Researcher: The target is a DUF3284 domain-containing protein from Lactobacillus, with this sequence: MITIKEQANFESKDFFNYLDRQLTQAIKKSRGNDLPVKIAAGTTYQQRNVKAEITEYEFGKKYVSVFKSPKIDIKIGYYLTDTPQGCQIVFKEDVLSYDEKKHSNIGTWFYNWQLKQGAKKQLKQMKNNVLAYTK

The starting minibinder is: NMFEGLTEEGADKLLEEFTPEILLEQLRIFVLAAGQGILTEEIVERLKEEAEEQYEINKAILYALANQ

This is the structural model for those sequences.
């Protein structure tokens, strides 16, 4: 499991306004219609061969999903707290299909390190997309 | 230093566990989680390139550590 803490120049509501838009589009595409969607704990959807379930959701505060694919299962969580400059984002990722008991300490460290590098890149992209959407 | 004793054989074994295909699936999941929303064919092709680049970076790092 990895944890990344970052500051953002937007408010927590800006993040969730963007997130709700993106989740709505993904859920409508998954269902093949334009009916209103509910974004809440228990909501499921699928894109290609990735199945997603929202396990926790509180607007402005937290979003947690489990993603299942043929090769890996990952739990991803975003936890936001407002700050004077915008918000703090705590990103958490747990690869549920990775059995640490079957790997060396070096193997586990390398696995978490490479996850962290990929997550930092994607989190930076998401922050940029939120800013662009909010302007 | 947790990298003491890493051999090139050990690095090869780690790289076999983190193939470009595994990295691609991680990146696809990140796109969904990062709110980019929809995995279009164009996004998937970009992610394939990113996965291959990350694999080469991982390889270079692991071999450098194994040869310290």
């Amino acid at each position: 499991m990895i944890t990344i803490k970052e500051q953002a120049n937007f408010e927590s509501k800006d993040f969730f306004n963007y997130l709700d838009r993106q989740l709505t589009q993904a859920i409508k595409k998954s269902r093949g219609n334009d009916l209103p969607v509910k974004i809440a704990a228990g909501t499921t959807y699928q894109q290609r061969n990735v199945k997603a379930e929202i396990t926790e959701y509180e607007f402005g505060k937290k979003y947690v999903s489990v993603f299942k694919s043929p090769k890996i299962d990952i739990k991803i969580g975003y936890y936001l707290t407002d700050t004077p400059q915008g918000c703090q984002i705590v990103f958490k990722e747990d690869v549920l299909s990775y059995d640490e008991k079957k790997h060396s300490n070096i193997g586990t460290w390398f696995y978490n390190w490479q996850l962290k590098q990929g997550a930092k890149k994607q989190l930076k992209q998401m922050k940029n997309n939120v800013l662009a959407y909010t302007k | 230093n947790m990298f003491e004793g890493l051999t090139e054989e050990g690095a090869d074994k780690l790289l076999e566990e983190f193939t470009p295909e595994i990295l691609l699936e991680q990146l696809r999941i990140f796109v969904l989680a990062a709110g980019q929303g929809i995995l279009t064919e164009e996004i998937v092709e970009r992610l394939k390139e990113e996965a291959e680049e990350q694999y080469e970076i991982n390889k270079a790092i692991l071999y450098a550590l194994a040869n310290q």

Modeller: All structures and mutation effects here come from computational predictions, not measurements.

Researcher: Can I order the binder with histidine in place of Phe30 without worrying about losing binding?

Modeller: Yes, predicted binding improves, making this the current lead. In the binder's second helix, Phe30 lies against target Ile76, Phe91, Glu93, Gly118, Ala119 and Gln122. Histidine gives up the first two but hydrogen-bonds to Glu93, so a polar ring probably suits that acidic neighbour better.

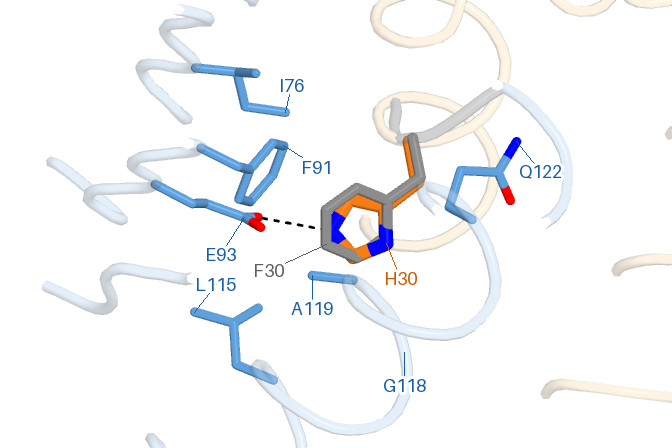
Histidine (orange) in place of Phe30 (gray), with target residues in blue, including Ile76, Phe91, Glu93 and Gln122. Each close-up shows one of several predicted models, with close polar atoms joined by dashes; the text goes by what most predictions agree on, which may be fewer bonds.

Researcher: In what direction, if any, would serine in place of Ala34 move binding?

Modeller: Predicted binding stays put, so Ala34 remains. At the end of the second helix, alanine touches target Gln122 and Met126. Serine keeps only Met126, and its hydroxyl brings no evident benefit.

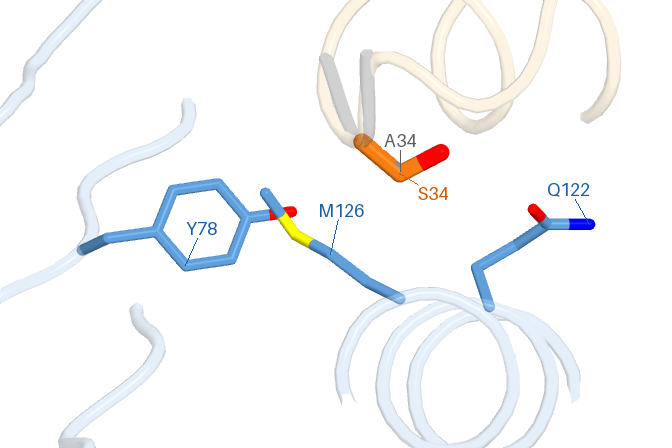
Serine in place of Ala34, near target Tyr78, Gln122 and Met126.

Researcher: Does alanine in place of Val31 hurt binding?

Modeller: No, modelled binding is essentially unchanged, and valine stays. Either side chain at this second-helix position only grazes target Gln122, which may explain the indifference.

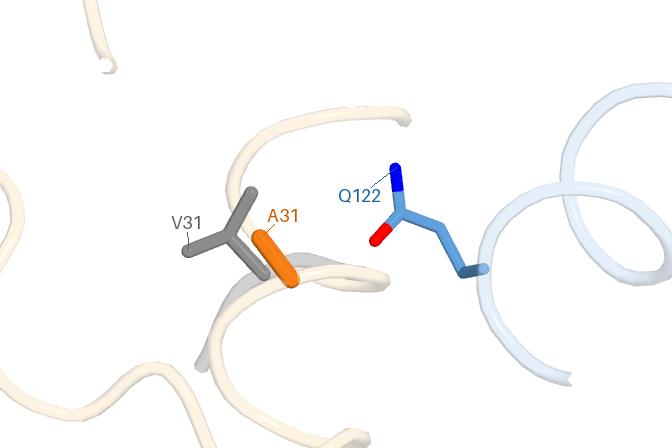
Alanine in place of Val31, beside target Gln122.

Researcher: Does phenylalanine in place of Leu32 help or hurt?

Modeller: It hurts predicted binding and is set aside. Leu32, on the second helix, nestles against target Gln47, Val50 and Phe67. The ring keeps these and reaches target Tyr45, but binder Glu25 and Ile29 lose target Ile72. The extra bulk may disturb how the helix sits.

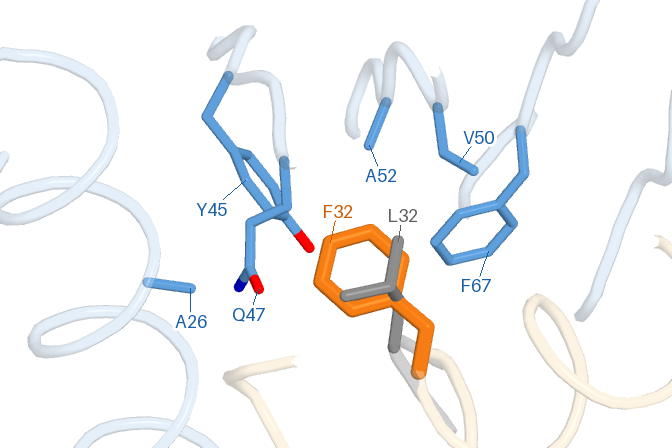
Phenylalanine in place of Leu32, among target Tyr45, Gln47, Val50 and Phe67.

Researcher: Can I use methionine in place of Gln26 without losing binding?

Modeller: No, binding is expected to drop, so glutamine stays. From the second helix, it hydrogen-bonds to target Gln114 and touches Leu115. Methionine contacts target Ile72 and Leu115 but lacks the amide for that bond. This is a plausible cause, although binder Asn58 picks up a bond to target Gln114.

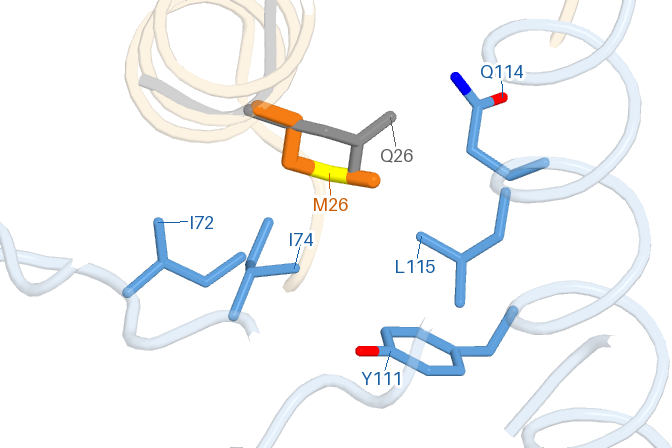
Methionine in place of Gln26, near target Ile72, Gln114 and Leu115.

Researcher: Which way, if any, does aspartate in place of Glu21 move binding?

Modeller: Neither way in the prediction, and the current lead stands. Both acids rest against target Lys71 from the second helix, so shortening the side chain seems harmless.

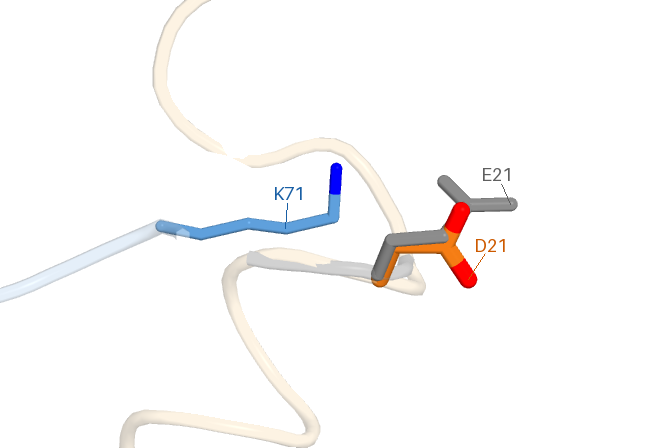
Aspartate in place of Glu21, beside target Lys71.

Researcher: Does methionine in place of Ile29 hurt binding?

Modeller: No, computed binding is about the same, and isoleucine stays. This second-helix residue meets target Val50, Phe67, Ile72 and Ile74, a hydrophobic patch on the strands. Methionine also reaches target Lys68 and Ser69, while binder Glu25 loses its hydrogen bond to that serine. The changes may cancel.

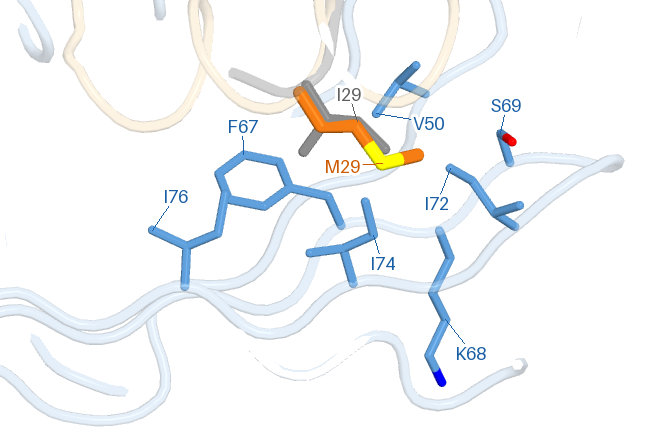
Methionine in place of Ile29, facing target Val50, Phe67, Ser69, Ile72 and Ile74.

Researcher: Does glycine in place of His30 help or hurt?

Modeller: It hurts modelled binding, so histidine is retained. Glycine loses the hydrogen bond to target Glu93 and the packing around it, leaving only a faint contact with target Gln122. Its flexibility may also destabilize the second helix.

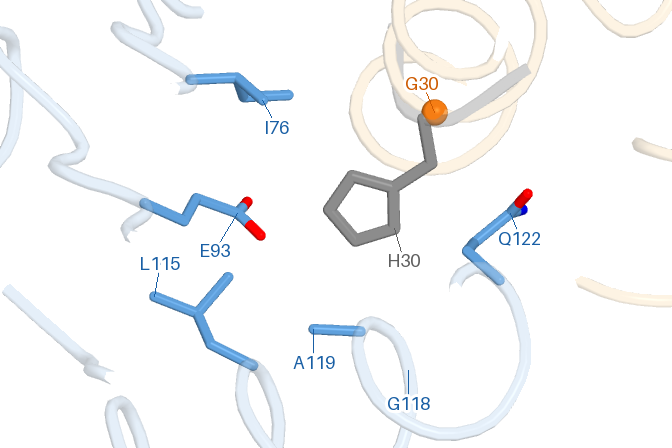
Glycine in place of His30, near target Glu93, Gly118, Ala119 and Gln122.

Researcher: Can I order lysine in place of Glu25 without risking binding?

Modeller: No, predicted binding falls, and the variant is dropped. Glu25, in the second helix, hydrogen-bonds to target Ser69 and the backbone of Lys71. Lysine trades these for a bond to the backbone of target Pro70. A positive charge probably also sits less comfortably beside target Lys71.

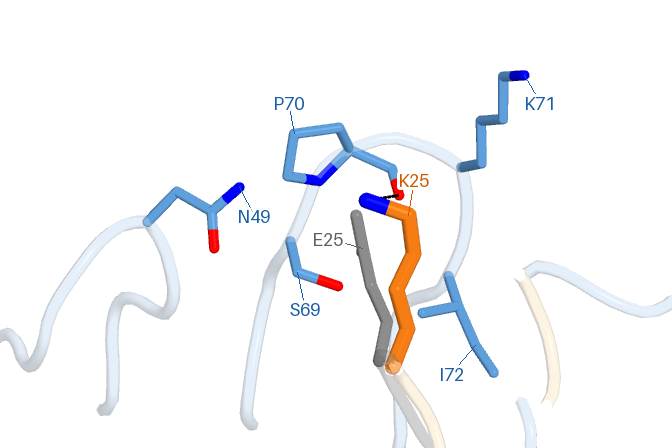
Lysine in place of Glu25, beside target Ser69, Pro70, Lys71 and Ile72.

Researcher: In what direction, if any, would serine in place of Asn58 shift binding?

Modeller: It holds level in the prediction, so asparagine stays. Both touch target Phe110 from the third helix. Serine gains a hydrogen bond to target Gln114 as binder Gln26 loses its own, possibly an even exchange.

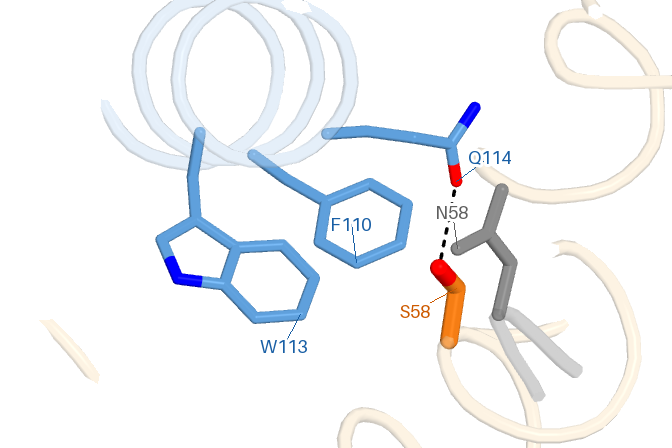
Serine in place of Asn58, near target Phe110, Trp113 and Gln114.

Researcher: Does tyrosine in place of Leu32 hurt binding?

Modeller: Yes, it weakens predicted binding, and leucine stays. Tyrosine keeps the contacts with target Gln47, Val50 and Phe67 and adds a hydrogen bond to that glutamine's backbone, so contacts alone don't explain the decline. With both aromatic variants faring worse, the site seems to prefer leucine's size and shape.

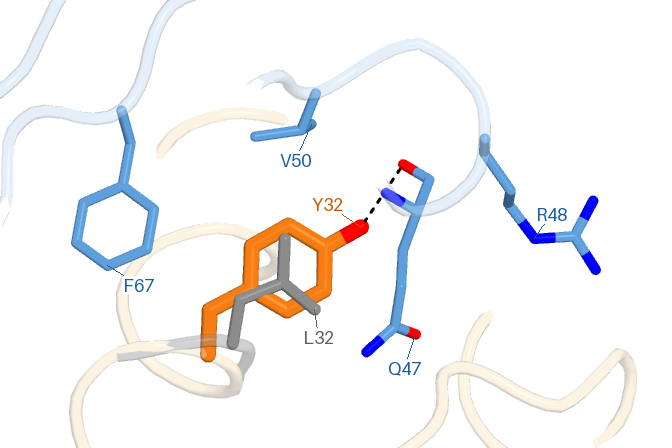
Tyrosine in place of Leu32, among target Gln47, Arg48, Val50 and Phe67.

Researcher: Does glutamate in place of Leu62 help or hurt?

Modeller: It hurts computed binding and isn't kept. Both side chains reach target Phe110 from the third helix, but a carboxylate is probably a poorer partner for that hydrophobic ring. Binder Arg28 also comes close to the similarly charged target Arg48.

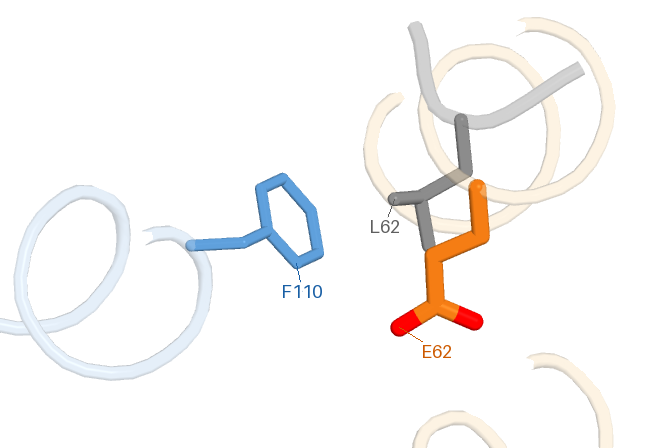
Glutamate in place of Leu62, beside target Phe110.

Researcher: Can I put leucine in place of Ala33 without losing binding?

Modeller: No, predicted binding drops sharply, so alanine stays. Both point from the second helix toward target Phe67 and Ile76, but with leucine, binder Ala34 leaves target Met126 and its backbone bonds to target Asn129. That suggests a tight space where a larger residue displaces the helix.

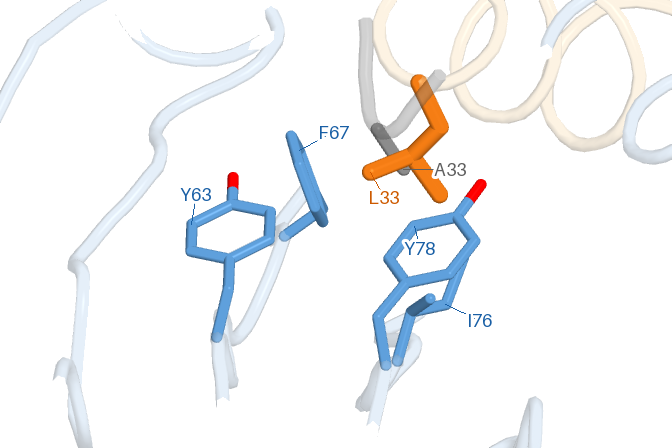
Leucine in place of Ala33, facing target Tyr63, Phe67, Ile76 and Tyr78.

Researcher: Which way, if any, would lysine in place of Ala33 move binding?

Modeller: Steeply downward in the prediction, and the current lead stands. Alanine fits against target Phe67 and Ile76, whereas the lysine variant can't be placed reliably enough to describe its contacts. Crowding would fit both mutations here, with burial of a charge a possible further cost.

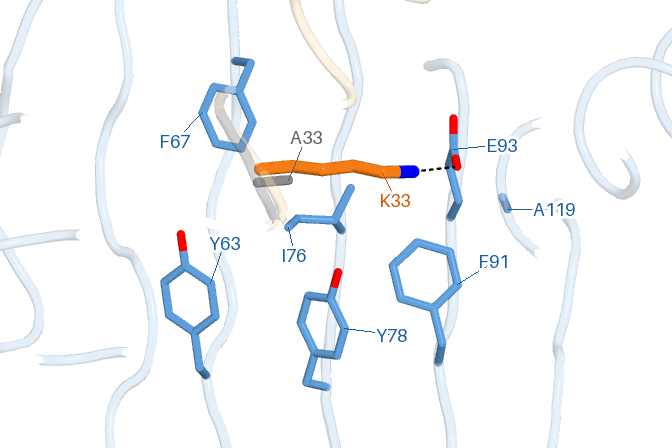
Lysine in place of Ala33, with target Phe67, Ile76, Tyr78 and Glu93.

Researcher: Does aspartate in place of Glu17 hurt binding?

Modeller: No, it helps predicted binding, and this variant becomes the current lead. Glu17, in the first helix, touches and hydrogen-bonds to target His103. Aspartate keeps the bond and settles against target Tyr98 and Tyr111. The shorter acid's fit apparently outweighs binder Glu25 and Ile29 losing their packing against target Ile72.

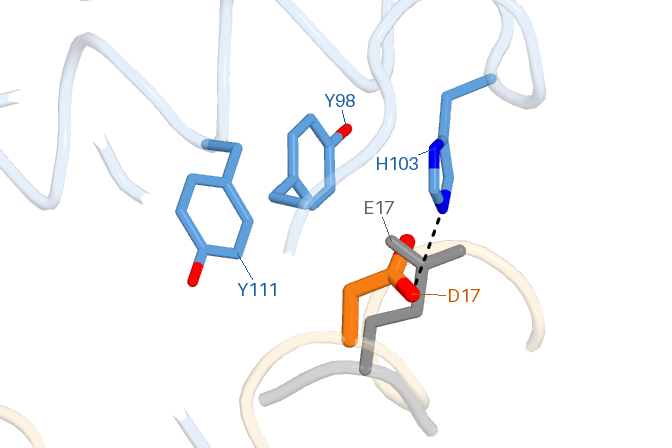
Aspartate in place of Glu17, among target Tyr98, His103 and Tyr111.

Researcher: Does glutamine in place of Arg28 help or hurt?

Modeller: It helps modelled binding, joining His30 and Asp17 in the current lead. Arg28 hydrogen-bonds from the second helix to target Asn49, while glutamine bonds to both Arg48 and Asn49 in that target loop. A neutral amide probably also avoids repulsion between the two arginines.

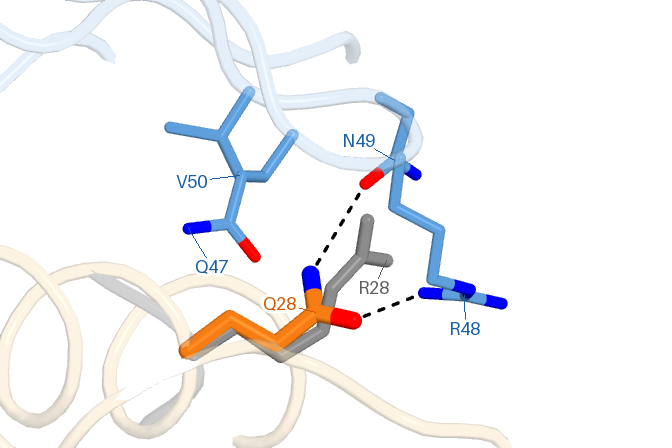
Glutamine in place of Arg28, near target Gln47, Arg48, Asn49 and Val50.

Researcher: Can I order glycine in place of Ile38 without worrying about binding?

Modeller: Yes, binding is expected to hold steady, though the mutation isn't carried forward. Ile38, in the loop after the second helix, leans on target Lys29 and Gln47. Glycine merely brushes that glutamine, but binder Leu39 now packs against it, perhaps compensating.

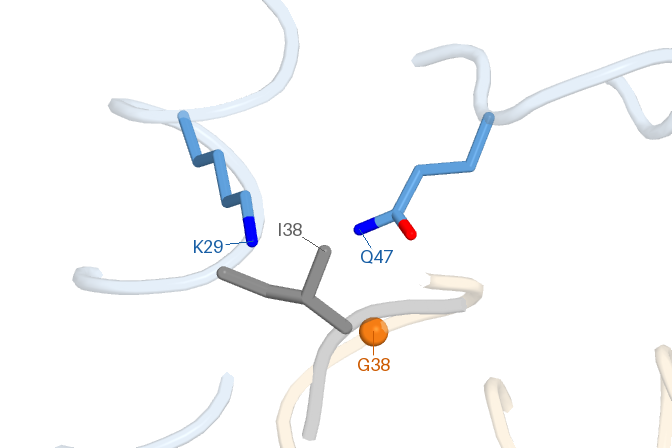
Glycine in place of Ile38, near target Lys29 and Gln47.

Researcher: In what direction, if any, would leucine in place of Ile38 move binding?

Modeller: Predicted binding stays about where it is, and isoleucine remains. Leucine preserves the contacts with target Lys29 and Gln47. Since glycine is tolerated too, this side chain seems to contribute little.

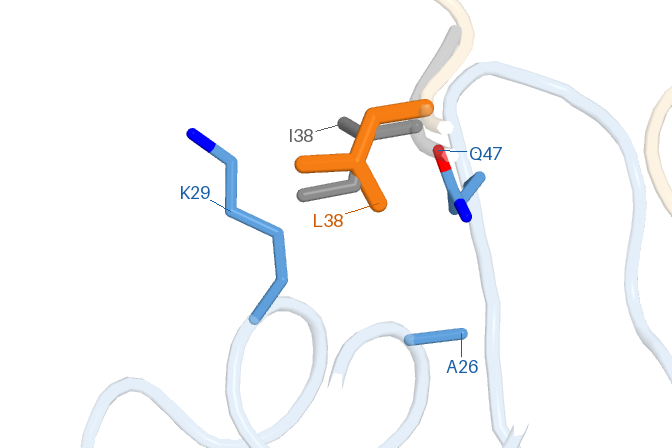
Leucine in place of Ile38, near target Ala26, Lys29 and Gln47.

Researcher: Which design is best overall?

Modeller: The one with histidine in place of Phe30, aspartate in place of Glu17 and glutamine in place of Arg28. It has a confidently modelled interface and is predicted to bind far better than the start. Its sequence is: NMFEGLTEEGADKLLEDFTPEILLEQLQIHVLAAGQGILTEEIVERLKEEAEEQYEINKAILYALANQ

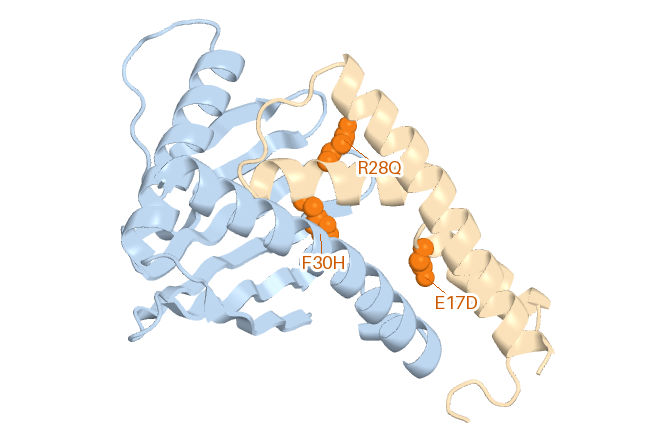
The whole final complex, with the target pale blue, the binder pale orange and binder Asp17, Gln28 and His30 as orange spheres.

Researcher: What does this target want from a binder?

Modeller: The predictions favor an interface carried by the binder's second helix, with a hydrophobic face against the target's strands: isoleucine or methionine at 29, leucine at 32 and a small alanine at 33. Around it, they favor matched polar partners: binder Asp17 for target His103, Glu25 for target Ser69, Gln26 for target Gln114, Gln28 for target Arg48 and Asn49, and His30 for target Glu93. Binder Leu62 supplies a hydrophobic partner for target Phe110.

Binder positions 21, 31, 34, 38 and 58 tolerate the mutations tried. The predictions argue against aromatic rings at 32, positive charge at 25 or 28, methionine at 26, glycine at 30, an acid at 62 and, most strongly, a large side chain at 33.